The target was the Vibrio protein TusB: MLHIVQTAQALSEVSDAYQEGDQVLLVEDSVYVSHAQHPMFTILKPMDVSVLKEDALARGIFNRVSPSLCVVDFAGFVELTATHPTSLTWN

The starting binder was a 115-residue nanobody: QVQLVESGGGLVQAGGSLRLSCAASGFSISSYYMYWYRQAPGKEREWVAAINPNGGLTEYADSVKGRFTISRDNAKNTVYLQMNSLKPEDTAVYYCYVWASRGYWGQGTQVTVSA

Structure prediction before any mutation:
Amino acid sequence: MLHIVQTAQALSEVSDAYQEGDQVLLVEDSVYVSHAQHPMFTILKPMDVSVLKEDALARGIFNRVSPSLCVVDFAGFVELTATHPTSLTWN
Amino acid sequence: QVQLVESGGGLVQAGGSLRLSCAASGFSISSYYMYWYRQAPGKEREWVAAINPNGGLTEYADSVKGRFTISRDNAKNTVYLQMNSLKPEDTAVYYCYVWASRGYWGQGTQVTVSA
């Protein structure tokens, strides 16, 4: 399953629902969690997490995304949705 | 055409050092996060190190932290992996990777660490 996460506040619920083989994509304001000093950063550690480049660029944080996370662009977002039979959007 | 070419692998004794290079062509690495992965015989490919576009942030797998250093020279369009205090467990094919509209992998370079 693909989890499309729009807010940091949704991550505790995403973590509870996450299963092996799932992928997480941080979009919109949730991209701020990708900074290693963010209070919620450690919640990402057991999950397969990608960060949308365009949203990180729009927020001026692209160079501060932790290199421990994957960075994808809009083409990568499309590919993730095609790879997973189901997706959920969380806000 | 995007292409990544690794070099610098070889046979080295435990405790030794190697420096890997990843020469990129067909794009400028200066706007991309760059990654090193490795694959040991009979194992899944695993992440080793990553570096942000300006080189100011690096991260490492726990198994290599303190021994390996990722760096980049954007003017030469090249990423490096300095590997020190090598262990037999570091024996693998090492791959350079980038996401640029799709995933691109290099062909890999073999590192063999003998006891």

The site centered on target residues 62–76, running from a helix (F62–R64) through a loop (V65–L69) and a strand (C70–V72) to D73 and another helix. The binder met it with Y33 and Y35 of CDR1, framework residue W47, several CDR2 residues, and W99 and S101 of CDR3. Numbering is sequential along each chain, not by an antibody scheme.

Nothing was tested at the bench: all structures and binding effects are model predictions. Each candidate was built from the running best and compared with it.

## Candidate 1

I51M/S101R was predicted to strengthen binding. In CDR2, M51 only grazed target P67, as isoleucine had. R101 kept the serine's hydrogen bond to target D73, which used the binder's backbone and so needed no particular side chain. Arginine might complement the acidic D73, but no salt bridge appeared, and the contacts left the gain unexplained. Both substitutions entered the running best.

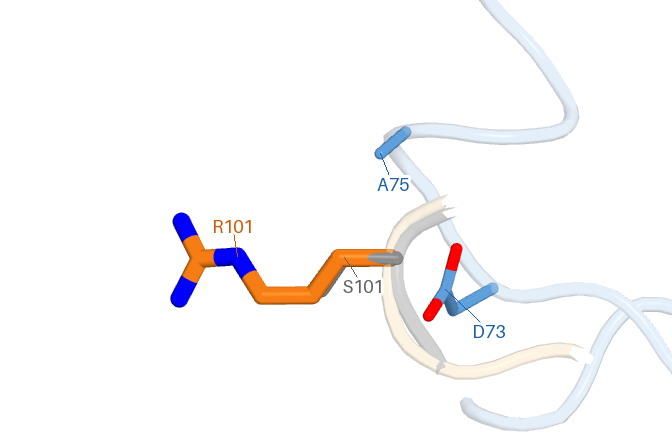
S101R near target D73 and A75, with the old side chain gray, the new one orange and target residues blue. The close-ups each come from a single predicted structure, whose polar contacts are dashed; some don't hold up in repeat predictions, and the text doesn't count them.

## Candidate 2

Y33W/R101L was predicted to weaken binding sharply, and the model could not place the binder reliably. Y33 had hydrogen-bonded to the backbone of target F62 and V65 while packing against both, as well as P67 and V71. Tryptophan is bulkier and lacks the hydroxyl, so it probably fitted poorly, although leucine at 101 may have contributed.

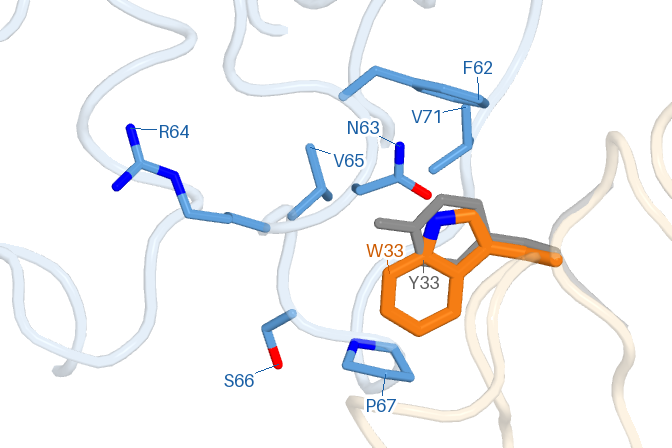
Y33W overlaid on the earlier pose, beside target F62, V65, P67 and V71.

## Candidate 3

With S31L/Y35D, predicted affinity fell steeply and no dependable pose emerged. S31 had only brushed target K53 and F62, whereas Y35 had bonded to the backbone of L69 and V71 and rested against C70. Aspartate seemed the likelier culprit, being too short to reach that backbone and costly to bury.

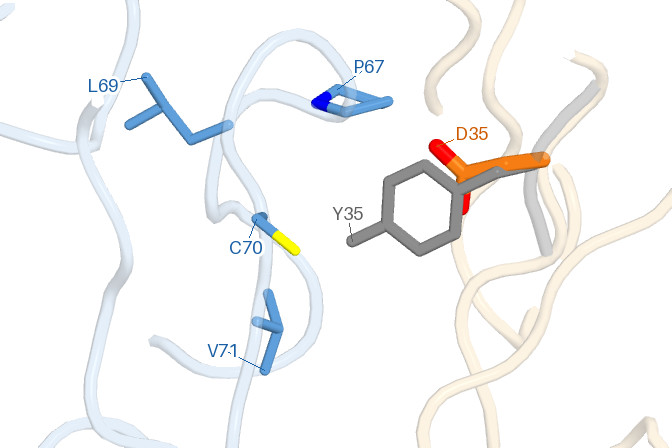
Y35D superimposed on the earlier pose, with target L69, C70 and V71.

## Candidate 4

Y33I/W99A was predicted to diminish binding greatly. W99 had lain against target V72, D73 and G76 and hydrogen-bonded to D73. With both aromatic residues gone, the binder adopted a different pose: I33 met target F74 and F77, while A99 touched S87 and bonded through its backbone to T89. These contacts evidently did not make up for the original ones.

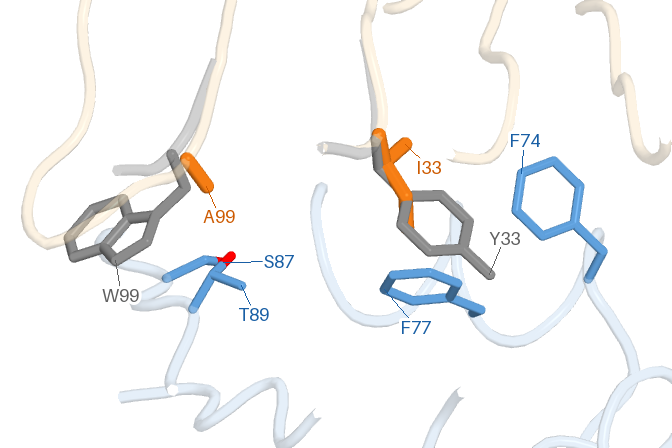
Y33I/W99A with the old binder laid onto the new pose, near target F74, F77, S87 and T89.

## Candidate 5

Predicted affinity dropped markedly for S31N/N52R, leaving the pose uncertain. S31 had been peripheral, but N52 in CDR2 had hydrogen-bonded to the backbone of target N63. A long, charged arginine probably could not reproduce that short-range bond, though its effect was not separated from that of S31N.

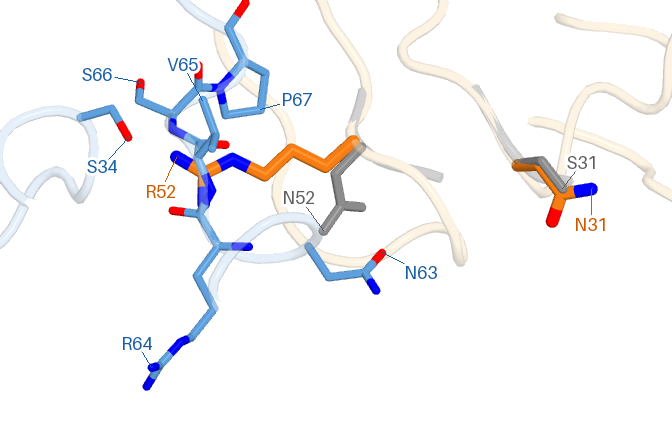
N52R and S31N set on the earlier pose, near target S34 and N63–P67.

## Candidate 6

Y33F/Y35F was predicted to weaken binding severely. The rings remained, and only the hydroxyls suited to bonding with the target backbone were removed. Yet the pose changed, with F33 against target V27, F74 and F77, and F35 against F77. This suggested that at least one hydroxyl helped fix the binder's position, something hydrophobic packing alone does poorly.

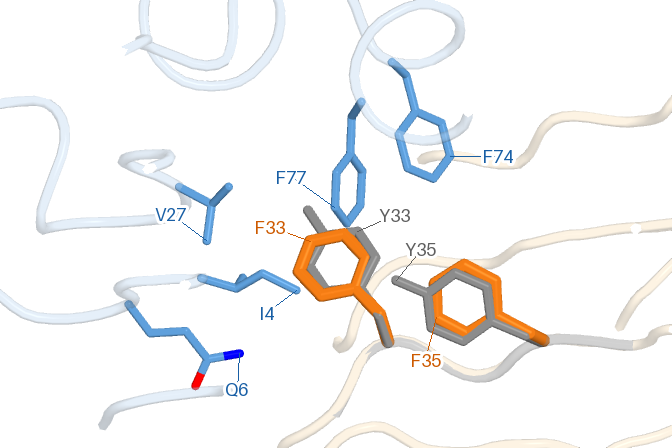
Y33F/Y35F with the old binder placed on the new pose, near target V27, F74 and F77.

## Candidate 7

For S31T/N52S, predicted affinity fell a long way. T31 skimmed target K53 and F62 just as serine had. S52, however, lost the hydrogen bond to the N63 backbone and made only marginal contact with N63 and P67. Serine is polar but shorter than asparagine, so insufficient reach was a plausible cause.

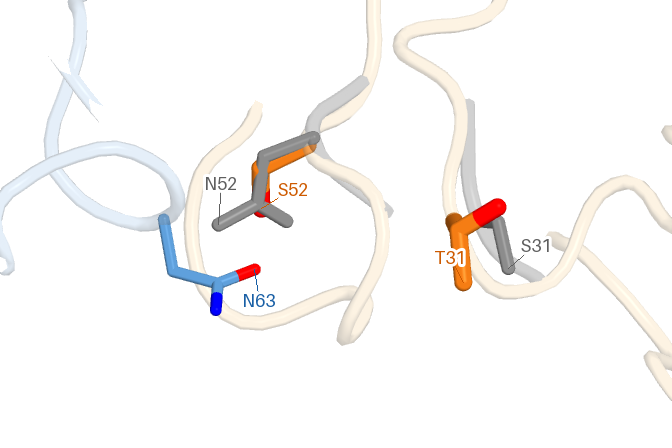
N52S and S31T, shown with target N63.

## Candidate 8

Y32W/N52V was predicted to diminish binding heavily, and no convincing pose was found. Y32 in CDR1 had scarcely met target K53. Valine has no polar side-chain group to replace the bond from N52 to target N63, which again implicated position 52, although the extra bulk at 32 could also have mattered.

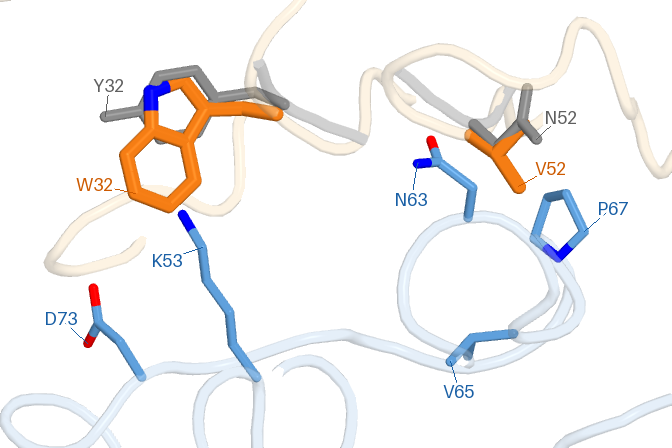
N52V and Y32W overlaid on the earlier pose, near target K53, N63 and P67.

## Candidate 9

L57D/W99V brought a large fall in predicted affinity, with no reliable placement. L57 in CDR2 had packed against target R64 and P67, and aspartate traded that nonpolar surface for a charge. Valine at 99 offered neither a broad ring nor a side-chain partner for target D73. Either loss could have been responsible.

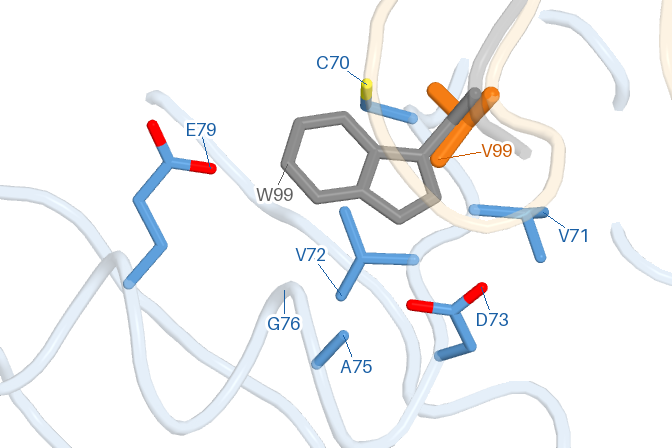
W99V superimposed on the earlier pose, with target V72, D73 and G76.

## Candidate 10

Y33V/R101M was predicted to weaken binding substantially, and the pose was unresolved. Methionine could in principle still supply the backbone bond to target D73. Valine could neither span the surface from F62 to V71 nor make tyrosine's hydrogen bonds, so suspicion fell mainly on position 33.

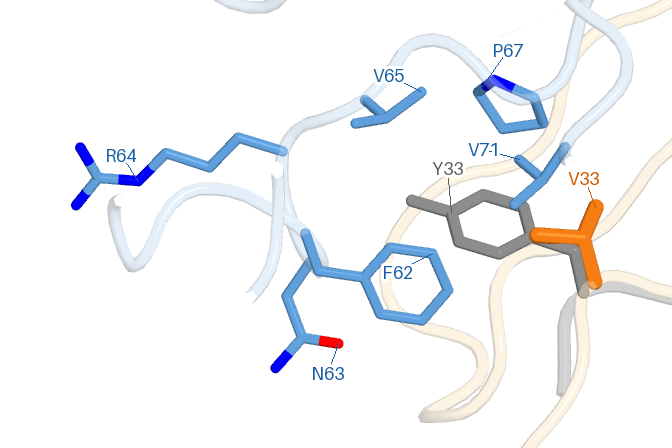
Y33V beside target F62, V65, P67 and V71.

## Candidate 11

Predicted affinity plunged with Y33L/N52S/N54H, and the model settled on no trustworthy pose. N54 had only grazed target N63. The other substitutions removed side chains that had bonded to the backbone of target F62, N63 and V65, probably leaving that segment without its polar partners.

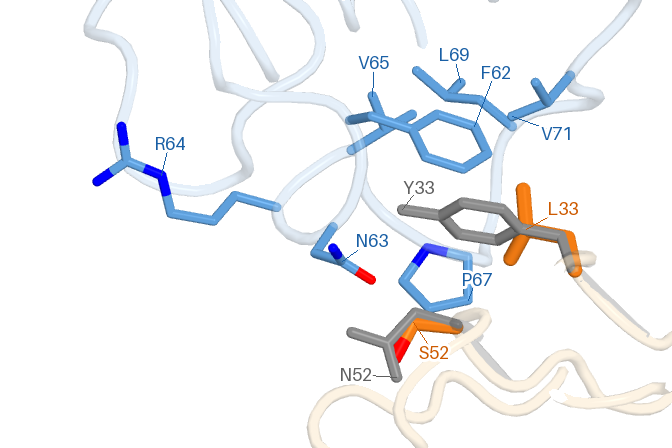
Y33L and N52S set on the earlier pose, near target F62, N63 and V65.

## Candidate 12

W99H/R101G was predicted to boost binding. H99 gave up tryptophan's packing on target G76 but kept that on V72 and D73. It also retained a hydrogen bond to D73 and added one to that residue's backbone, perhaps because its compact ring can both donate and accept. G101 preserved its own backbone bond to D73. The pair joined the running best, their separate contributions unknown.

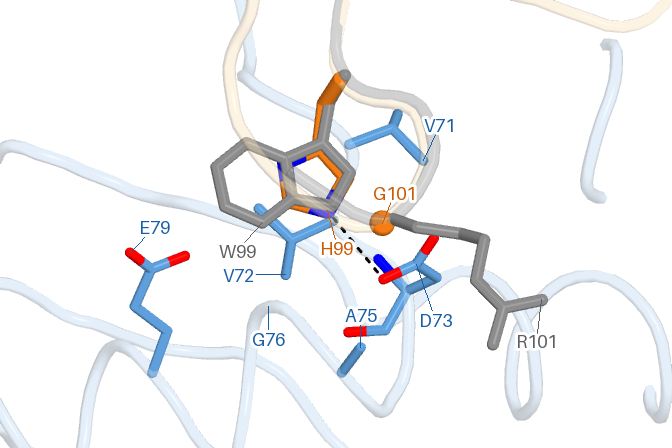
W99H and R101G with target V72, D73, A75 and G76.

## Candidate 13

Y32E/G101A was predicted to diminish binding considerably. E32 formed a salt bridge with target K53, but A101 lost the backbone bond to D73 and merely brushed D73, A75 and G76. The binder's H99 also lost its hydrogen bonds to D73. The new charge pair apparently could not offset this loosening. Serine and arginine had held the bond at 101 alongside W99, so size alone did not explain it.

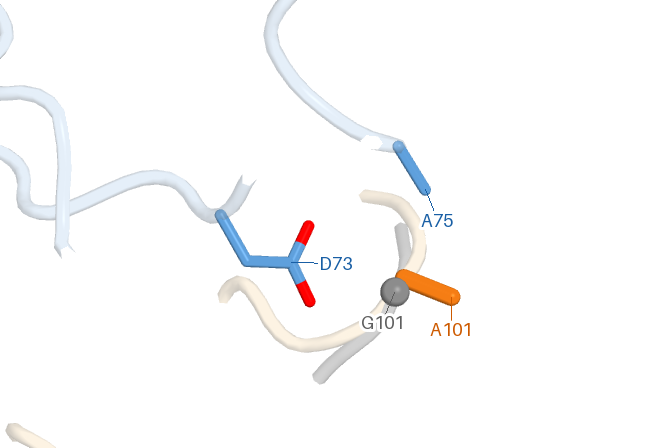
G101A near target D73 and A75.

## Candidate 14

Predicted affinity fell with P53A/G101N, though less drastically. A53 still packed on target F62 and gained a backbone bond to N63, while the binder's N54 added packing and its own backbone bond to N63. N101, however, lost the bond to target D73. The loss in CDR3 seemed to outweigh the gains in CDR2.

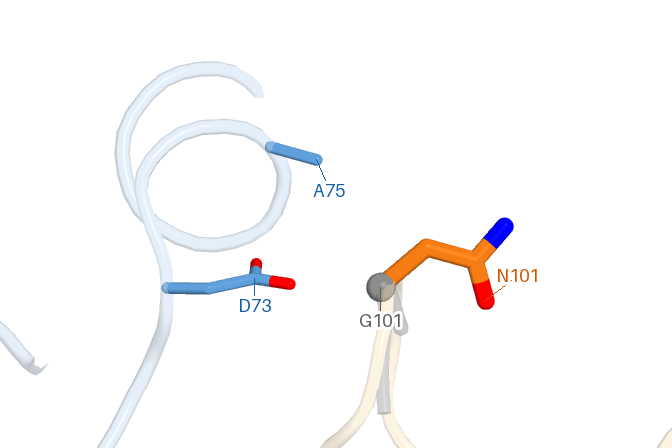
G101N beside target D73 and A75.

## Candidate 15

L57P/G101S was predicted to weaken binding profoundly and gave no credible pose. Proline may have distorted CDR2 while removing leucine's packing on target R64 and P67. Serine at 101 had bonded to D73 in the starting design, which pointed toward L57P, although serine might have suited H99 less well than W99.

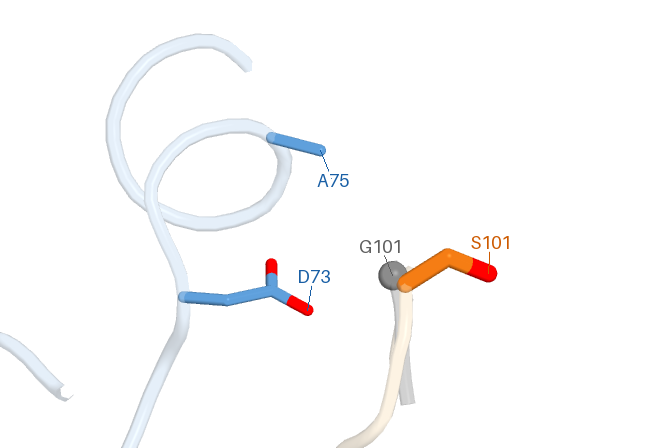
G101S overlaid on the earlier pose, with target D73 and A75.

## Candidate 16

With P53Q/G56D/T58A, all in CDR2, predicted affinity rose. The longer Q53 kept proline's contact with target F62 and extended it to N63. D56 lightly touched N63, where glycine had made no lasting contact, and A58 remained marginal at P67. The binder's S31 also gained a backbone bond to target K53. A closer fit along this edge may have explained the gain, but no substitution was isolated. All three entered the running best.

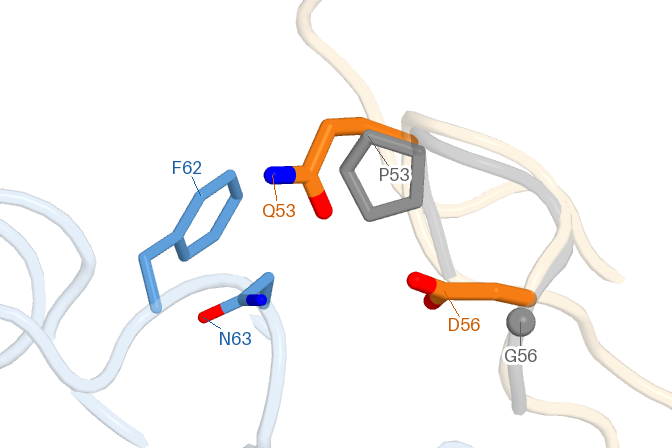
P53Q and G56D with target F62 and N63.

## Candidate 17

E59F/H99V was predicted to diminish binding dramatically, leaving no well-defined pose. E59 in CDR2 had packed against target P67 and S68, where a rigid phenyl ring may not have fitted. Valine, meanwhile, could not replace histidine's side-chain hydrogen bonding to target D73.

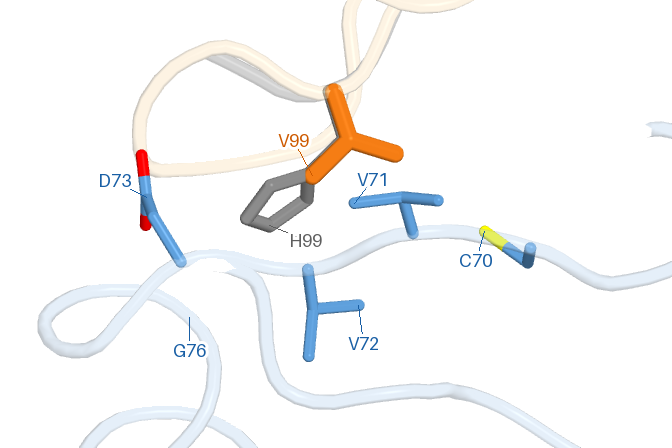
H99V superimposed on the earlier pose, near target V72 and D73.

## What the predictions favor

Candidate 16 was the best overall, with a confidently modelled interface and much higher predicted affinity than the start. It carried I51M/P53Q/G56D/T58A/W99H/S101G: QVQLVESGGGLVQAGGSLRLSCAASGFSISSYYMYWYRQAPGKEREWVAAMNQNGDLAEYADSVKGRFTISRDNAKNTVYLQMNSLKPEDTAVYYCYVHAGRGYWGQGTQVTVSA

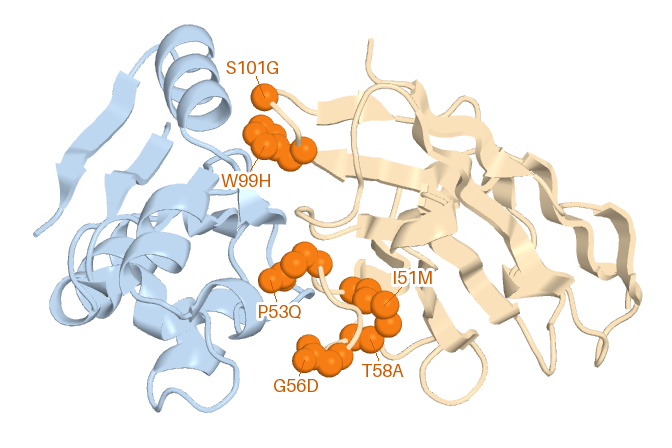
The final complex, with the target pale blue, the binder pale orange and side chains differing from the start as orange spheres.

The predictions favored a binder that hydrogen-bonded to the target's exposed backbone and packed around it. That meant tyrosine at binder positions 33 and 35, addressing target F62, V65, L69 and V71, and asparagine at 52 for N63. L57 and E59, with W47 and A50, covered the surface around target P67 and S68 and were best left in place.

Target D73 was best served by a hydrogen-bonding ring at 99 and a backbone bond from 101, with histidine and glycine the preferred pair. The CDR2 edge had room for change, including glutamine at 53 against target F62 and N63.

Since substitutions always came in groups, these preferences remain inferences. The predictions argued against replacing either tyrosine or N52, putting small aliphatic residues at 99 or aspartate or proline at 57, and gaining peripheral contacts at the expense of the bonds to D73.